Self-Test: Reading Changes in a Nanobody Against a GIY-YIG Domain Protein

The target is a bacterial GIY-YIG domain-containing protein, and GIY-YIG domains are best known from DNA-cutting enzymes. The binder is a nanobody of 122 residues. Every structure here is computed, and every effect on binding is a prediction drawn from those models, not a measurement.

Target sequence: METLYYVYVLRSLKDGMNYTGYTQNLKLRFEQHTKGKVESTKNRRPLVLIYFEGCLNQQDATHREKYLKTHYGKMYLKNRLKHWHDESSNLI
Starting nanobody sequence: QVQLVETGGGLVQAGGSLRLSCAASGNTSNINIMGWYRQAPGKQRELVAAIDYDGDTHYADSVQGRFTISRDNAKNAVYLQMNSLTPEDTAVYFCNAIEVDPAIGLATGNYWGQGTQVTVSS

A model of the two together, with the target as the first chain:
Amino acid sequence: METLYYVYVLRSLKDGMNYTGYTQNLKLRFEQHTKGKVESTKNRRPLVLIYFEGCLNQQDATHREKYLKTHYGKMYLKNRLKHWHDESSNLI
Amino acid sequence: QVQLVETGGGLVQAGGSLRLSCAASGNTSNINIMGWYRQAPGKQRELVAAIDYDGDTHYADSVQGRFTISRDNAKNAVYLQMNSLTPEDTAVYFCNAIEVDPAIGLATGNYWGQGTQVTVSS
Repeated sequence: METLYYVYVLRSLKDGMNYTGYTQNLKLRFEQHTKGKVESTKNRRPLVLIYFEGCLNQQDATHREKYLKTHYGKMYLKNRLKHWHDESSNLI
Repeated sequence: QVQLVETGGGLVQAGGSLRLSCAASGNTSNINIMGWYRQAPGKQRELVAAIDYDGDTHYADSVQGRFTISRDNAKNAVYLQMNSLTPEDTAVYFCNAIEVDPAIGLATGNYWGQGTQVTVSS
């Protein structure tokens, strides 16, 4: 049986900044965030789940989480989600 | 695909009230968060109020206690009651809707209306 390990990214609609986390249970963890049960994000709600990755090894997931929190990882996410962001920004 | 149409903007004197309405049409079955943003000339767009499908609300500090967001899930409509308006509330107000997948809640769509002008004169 394969277990997936998730790295996920939330966008705060309050401050427009991202949050990156790690979990083995994505649905439960996201629900904890939206209900204000996570201290680091409770004051940044509402939060939107905009990205996640799954892999089969826990160390690969946690290494990926650390990378996505770096300057280069944030640039990767910006480019990876460019079209979603552009479609959502109909400010013309 | 989802289209959003705002109504209710206009000119009002300071201290007055307006009620904005936004109706979503199209494939609306997975809309979760709806809300209002505003943008004054030369400023960045900012969140004013948001409401999720369960009715949980969030407000910008600058409008807390003066504005009330509400939602009619059957009509896929969201409303913003704006009381005690000041000239600093003058802006174009945009309706926003976020579509999510029903299994996990991943944002799969982010839709905007064309905006409605609110002008508060002193």

Residues are counted straight along each chain, not by an antibody numbering scheme. In the starting model, CDR3 supplies much of the contact. L106 lies against target L49, I50 and F52, which belong to a greasy strand, while A107 pairs backbone to backbone with target L49. Nearby, I98 touches target L13 and V48, I104 touches target L26 and F52, and N110 meets target W84 and S88. In CDR2, D54 and D56 form salt bridges with target K35, and H58 rests on target R45 and P46. CDR1 adds I33 on target L13. From the framework, binder R45 meets target L91, and binder L47 meets target L13 and P46.

For each candidate, guess the outcome before reading the result. The parent is the best design so far, at first the starting design.

1. What happens when CDR3 of the parent takes I104L + L106D? Result: the predicted effect is strongly negative, and the parent stays. I104 had covered target L26 and F52, and L106 had covered target L49, I50 and F52. The model cannot place either replacement reliably, so there are no new contacts to compare. A likely reason is that D106 brings a negative charge to a greasy surface.

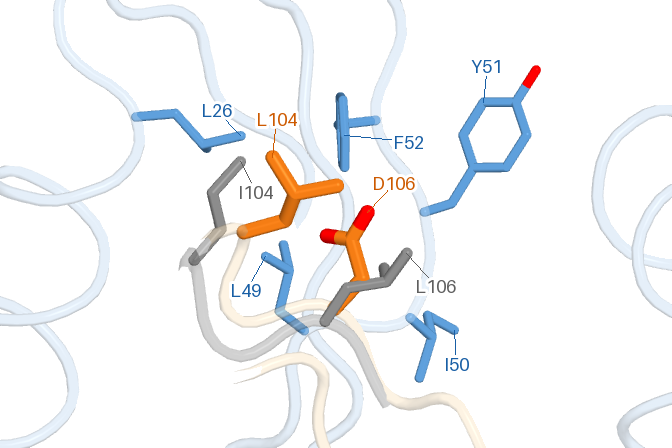
The close-up shows I104L and L106D laid onto the parent's pose, with the old side chains gray, the new ones orange and target residues L26, L49, I50, Y51 and F52 blue. In every panel, a dashed line is a polar contact in that particular model; the description keeps to bonds found in a majority of the models.

2. How does the parent respond to D52Y in CDR2 + A107V in CDR3? Result: the predicted effect is close to neutral, and the parent is kept. D52 had no steady target contact; Y52 reaches target T34 and P46 and hydrogen-bonds to the backbone of target L47. V107 keeps the backbone pairing with target L49 and adds contact with target V48 and W84. The contacts look richer, and they do not explain why the prediction fails to move.

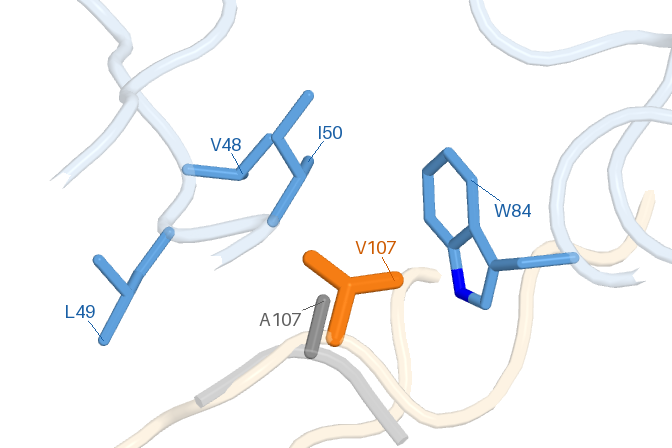
The close-up shows A107V beside target V48, L49, I50 and W84.

3. Can CDR3 of the parent accept I98K + L106W? Result: no, the predicted effect is strongly negative, and the parent is unchanged. I98 had met target L13 and V48, and L106 had met target L49, I50 and F52. Neither new side chain has a dependable modelled position. The charge on K98 probably suits its greasy neighbors poorly, though W106 changed at the same time.

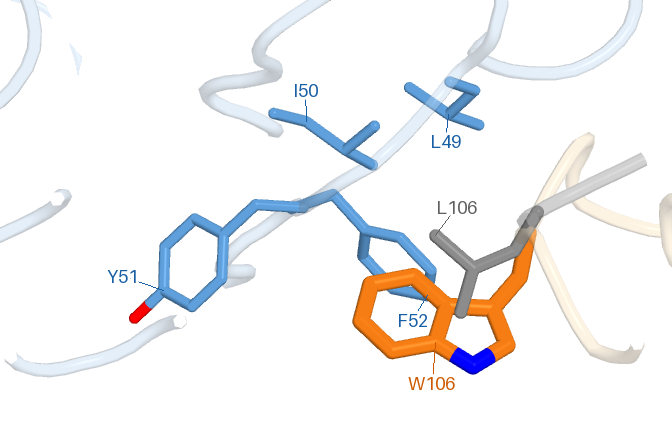
The close-up shows L106W beside target L49, I50, Y51 and F52.

4. What follows when A107V + N110A are made together in CDR3 of the parent? Result: the predicted effect is positive, and both mutations carry forward into a new parent. V107 keeps the backbone pairing with target L49 while covering target V48 and W84. A110 gives up N110's contact with W84 and S88, including a hydrogen bond to S88. Elsewhere, W112 gains target N90 and binder R45 loses target L91. The added greasy surface of V107 may help, but the pair leaves the credit shared.

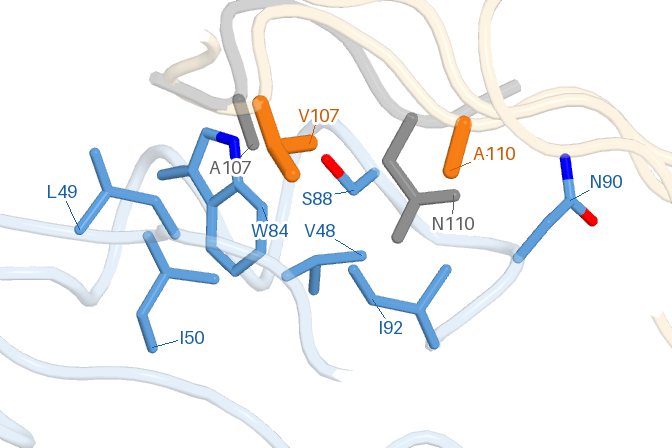
The close-up shows A107V and N110A beside target V48, L49, I50, W84, S88, N90 and I92.

5. What does CDR2 of the parent gain or lose with D52Y + H58I? Result: again the predicted effect is positive, and this pair joins the parent. Y52 now touches target T34 and P46, where D52 made no steady contact. I58 stays on target R45 and P46, as H58 did. Y37 gains a side-chain hydrogen bond to the backbone of target L13 and contact with I92, although I33 lets go of L13 and I104 of L26. The larger aromatic surface of Y52 is a plausible contributor, not an isolated cause.

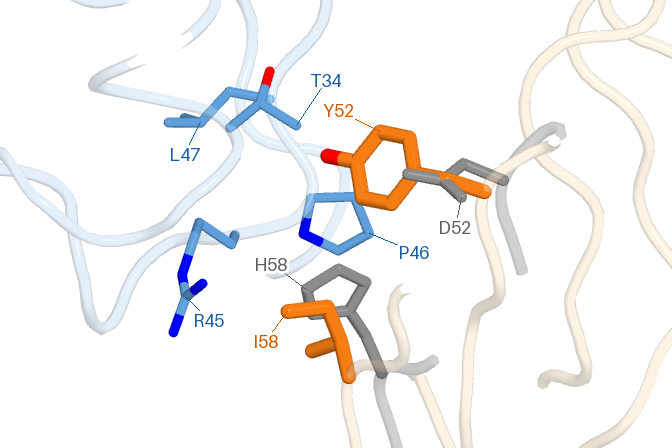
The close-up shows D52Y and H58I beside target T34, R45, P46 and L47.

6. Does the parent tolerate D54E in CDR2 + A110D in CDR3? Result: the predicted effect is negative, so the parent stands. D54's salt bridge with target K35 disappears, and E54 makes no steady contact. A110 had used its backbone to hydrogen-bond to target N90 while touching N90 and L91; D110 hydrogen-bonds to target S89 instead. Y37 and W112 also lose their hydrogen bonds to the target. E54 keeps the negative charge, so its extra length may be what misplaces it.

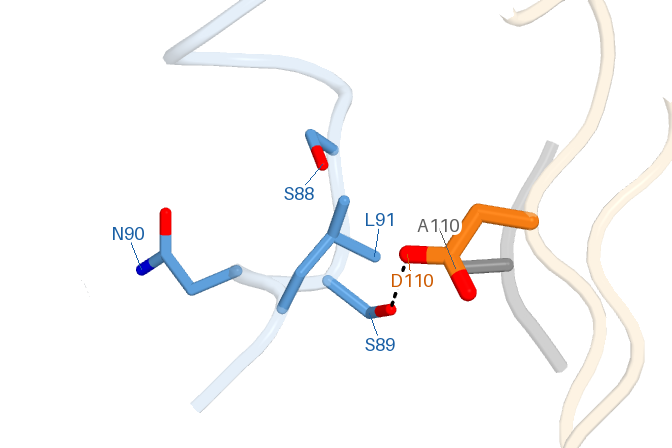
The close-up shows A110D beside target S88, S89, N90 and L91.

7. What if the parent receives I104P + L106I in CDR3? Result: a negative predicted effect, with the parent retained. I104 had touched target F52, while P104 touches L26, L49 and F52. I106 keeps L106's contacts with target L49, I50 and F52, and V107 even gains I50. Nothing in these contacts accounts for the decline.

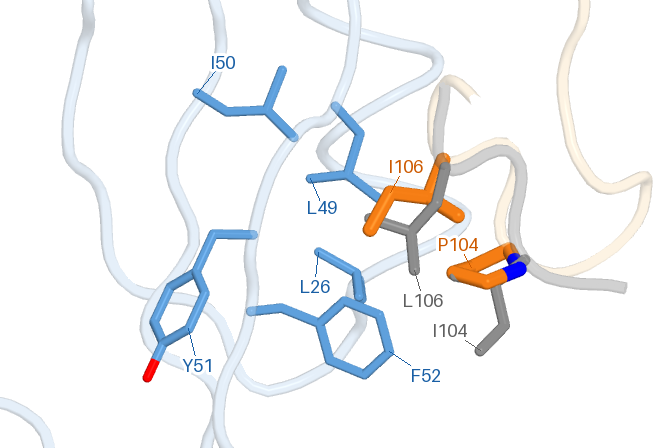
The close-up shows I104P and L106I beside target L26, L49, I50, Y51 and F52.

8. Would L106M + V107L suit CDR3 of the parent? Result: the prediction is negative, and neither mutation is kept. M106 holds the same target residues as L106, namely L49, I50 and F52. L107 keeps V107's backbone pairing with L49 and its contacts with V48 and W84, and adds I50. Yet A110 loses its backbone hydrogen bond to target N90 and its packing there. The bulkier L107 may disturb that neighboring stretch, but M106 could also contribute.

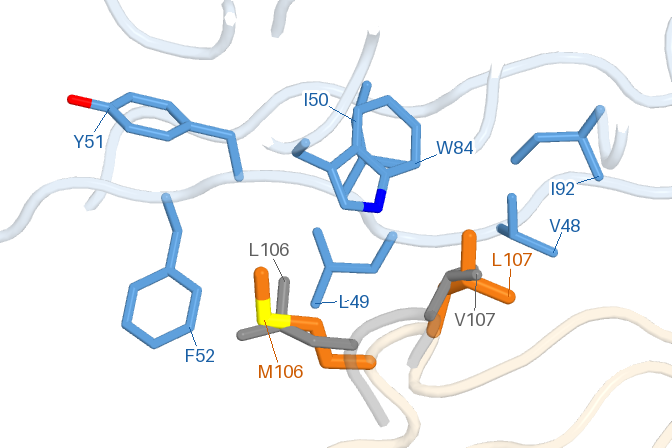
The close-up shows L106M and V107L beside target V48, L49, I50, Y51, F52, W84 and I92.

9. And if the parent instead takes L106Y + V107L? Result: here too the predicted effect is negative, and the parent remains. Y106 keeps target L49, I50 and F52 and adds a side-chain hydrogen bond to the backbone of I50. L107 again adds I50 to V107's contacts, and I104 gains L26. A110 once more loses both its hydrogen bond and its packing at target N90. That shared loss is a possible reason, since the local gains do not rescue the prediction.

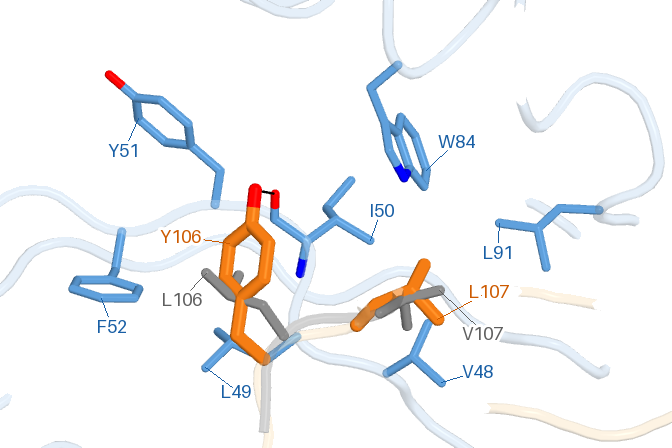
The close-up shows L106Y and V107L beside target V48, L49, I50, Y51, F52, W84 and L91.

10. How does the parent fare with I58L in CDR2 + A110F in CDR3? Result: the predicted effect is strongly negative, and the parent holds. L58 keeps I58's contacts with target R45 and P46. F110 moves to target L13, W84 and S88, abandoning A110's backbone hydrogen bond to N90 and its contacts with N90 and L91. Y37 and W112 lose their hydrogen bonds as well. The bulk of F110 is a reasonable suspect.

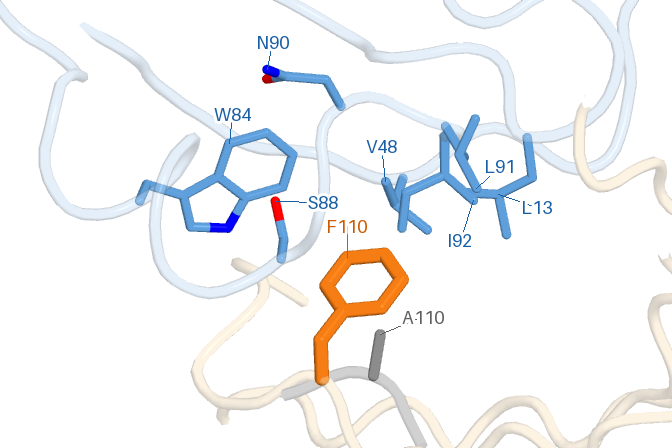
The close-up shows A110F beside target L13, V48, W84, S88, N90, L91 and I92.

11. What does I98E + A110H do to CDR3 of the parent? Result: the predicted effect is negative by a large margin, and the parent stays. E98 still touches target L13, as I98 did, but now sets a charge against a greasy residue. H110 hydrogen-bonds to target W84 and touches S88, giving up A110's contacts with N90 and L91. The hydrogen bonds from Y37 and W112 vanish too. Charge at 98 and size at 110 may both matter.

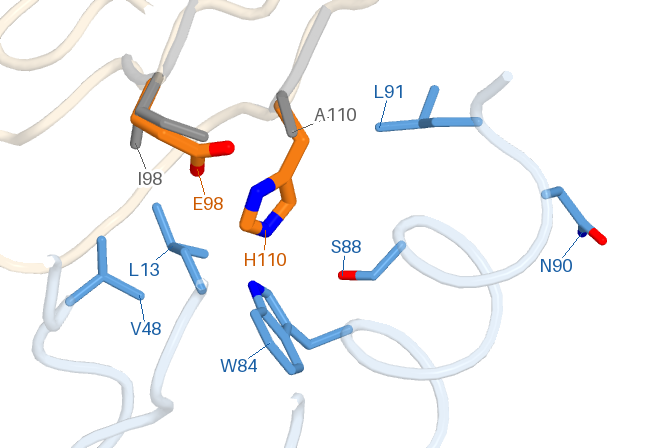
The close-up shows I98E and A110H beside target L13, V48, W84, S88, N90 and L91.

12. Is I58L in CDR2 + L106W in CDR3 an advance on the parent? Result: it is not; the predicted effect is negative, and the parent is kept. L58 again matches I58's contacts with target R45 and P46. W106 retains target L49 and F52 but loses the I50 contact L106 had, while I33 gains P46. The larger ring system of W106 may fit this surface less well.

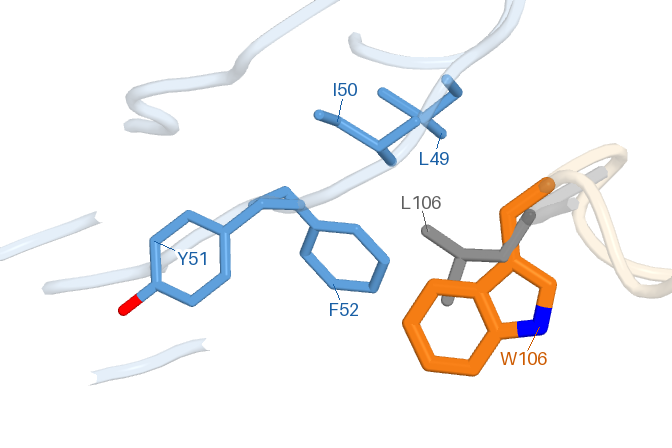
The close-up shows L106W beside target L49, I50, Y51 and F52.

13. Can smaller side chains serve the parent's CDR3, as I98V + L106V? Result: the predicted effect is negative, leaving the parent in place. V98 touches target L91 instead of L13. V106 keeps L49 and F52 but drops I50, and I33 gains P46. Reduced greasy surface is a plausible reason, with the two positions not separated.

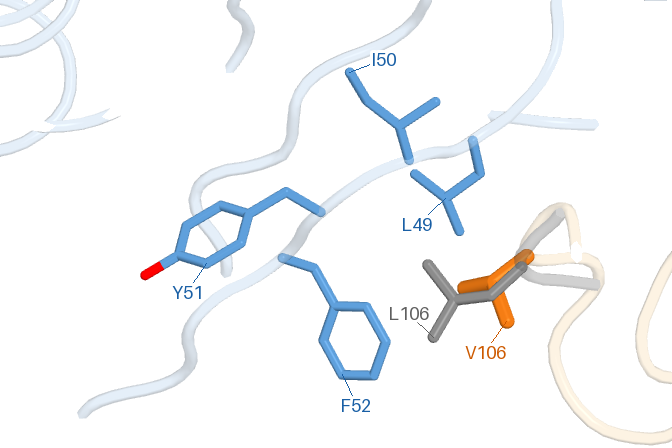
The close-up shows L106V beside target L49, I50, Y51 and F52.

14. What comes of I104T + G105M in CDR3 of the parent? Result: the predicted effect is positive, and both mutations enter the new parent. T104 makes only marginal contact with target L49 and F52, where I104 had packed against F52. G105 had only grazed target F30 and L49; M105 covers L26, K27 and F30. V107 gains I50, while I58 loses P46. The long, greasy M105 probably helps, though T104 came with it.

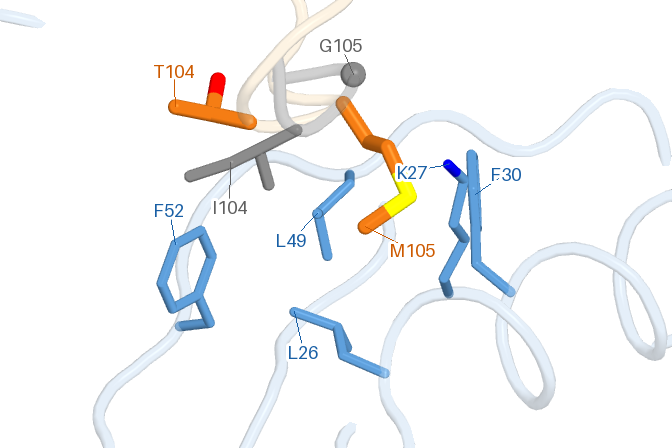
The close-up shows I104T and G105M beside target L26, K27, F30, L49 and F52.

15. Does the parent improve with D54G in CDR2 + L106I in CDR3? Result: the predicted effect is negative, and the parent is unchanged. G54 has no side chain to replace D54's salt bridge with target K35. I106 keeps L49, I50 and F52 but loses L106's contact with Y51, and M105 loses L26. The missing charge pair is a likely part of the cause, despite a new hydrogen bond from Y52 to the backbone of target L47.

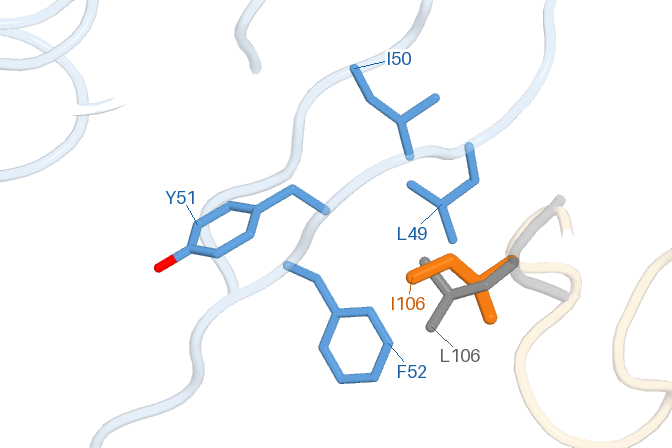
The close-up shows L106I beside target L49, I50, Y51 and F52.

16. What if I58T in CDR2 + A110I in CDR3 are put into the parent? Result: strongly negative is the predicted effect, and the parent stays. T58 still touches target R45, as I58 did. I110 meets target L91 and I92 but loses A110's backbone hydrogen bond and packing at N90. Y37 loses both L13 and I92, and W112 shifts its hydrogen bond to the backbone of L91. The added size of I110 may drive this rearrangement.

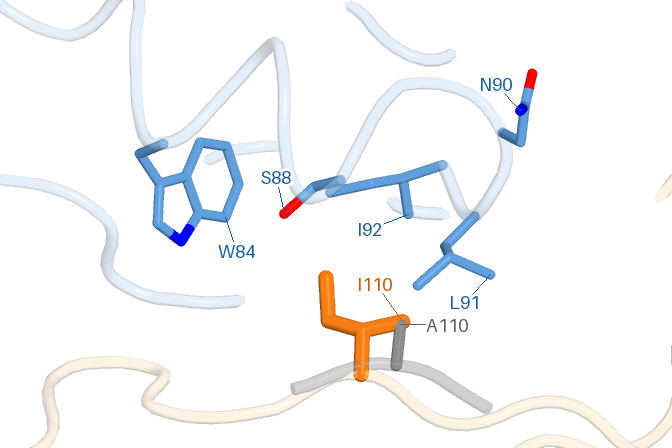
The close-up shows A110I beside target W84, S88, N90, L91 and I92.

17. How does the parent take Y52F in CDR2 + L106I in CDR3? Result: the predicted effect is strongly negative, and the mutations are dropped. Binder F52 keeps Y52's contact with target T34 and adds P46. I106 matches L106 on target L49, I50, Y51 and F52. A50 loses P46 and M105 loses L26, but these modest changes do not explain so large a drop.

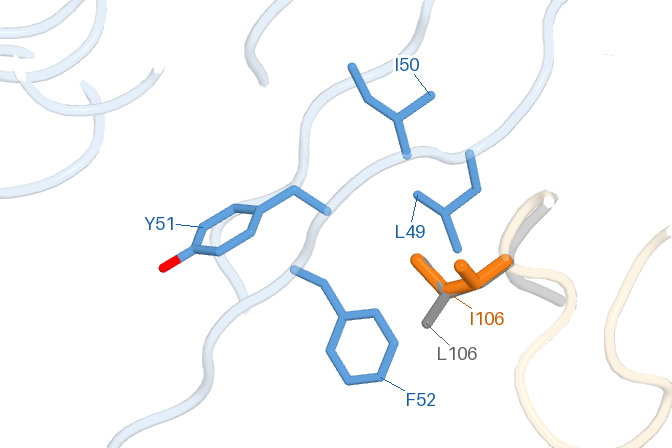
The close-up shows L106I beside target L49, I50, Y51 and F52.

The overall best is candidate 14, predicted to bind far better than the starting design. It carries D52Y, H58I, I104T, G105M, A107V and N110A.

Final nanobody sequence: QVQLVETGGGLVQAGGSLRLSCAASGNTSNINIMGWYRQAPGKQRELVAAIYYDGDTIYADSVQGRFTISRDNAKNAVYLQMNSLTPEDTAVYFCNAIEVDPATMLVTGAYWGQGTQVTVSS

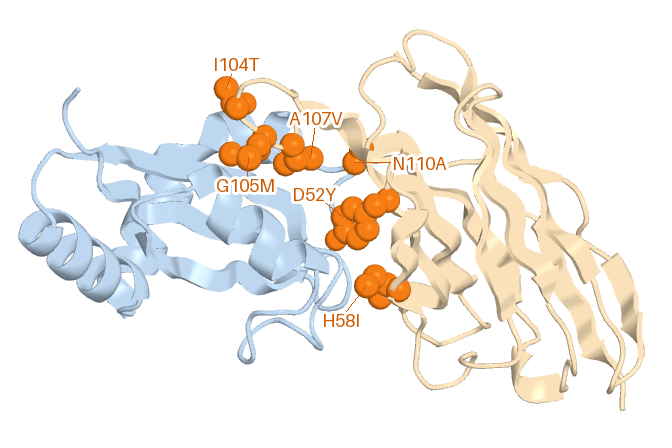
The whole final complex is shown with the target pale blue, the binder pale orange and the side chains that differ from the start as orange spheres.

What this target wants from a binder

The predictions favor a greasy CDR3 core. Leucine at 106 sits on target L49, I50, Y51 and F52, and every candidate replacing it, with D, W, I, M, Y or V, scores no gain, though always alongside another mutation. Valine at 107 adds greasy contact while keeping the backbone pairing with target L49; leucine there appears only in weaker pairs. I98 favors staying greasy, since K, E and even V all come with declines.

Size matters near target N90. Small A110 allows a backbone hydrogen bond, while D, F, H and I all accompany its loss. M105 suits the patch of target L26, K27 and F30, although its benefit is not separated from that of T104.

In CDR2, keep D54 for its salt bridge with target K35: both E and G lose it. D56 bonds to K35 too, but was never varied. Y52 and I58 arrive together in a favorable pair, so their shares are unknown; later changes at either position, always paired, bring no gain. Y37 and W112, also untested, hold the target through side-chain hydrogen bonds to its backbone.

The predictions advise against charge on the greasy strand, bulk at 110 and loss of the acid at 54. They also caution against counting contacts alone, because several candidates keep or add contacts and still fall behind.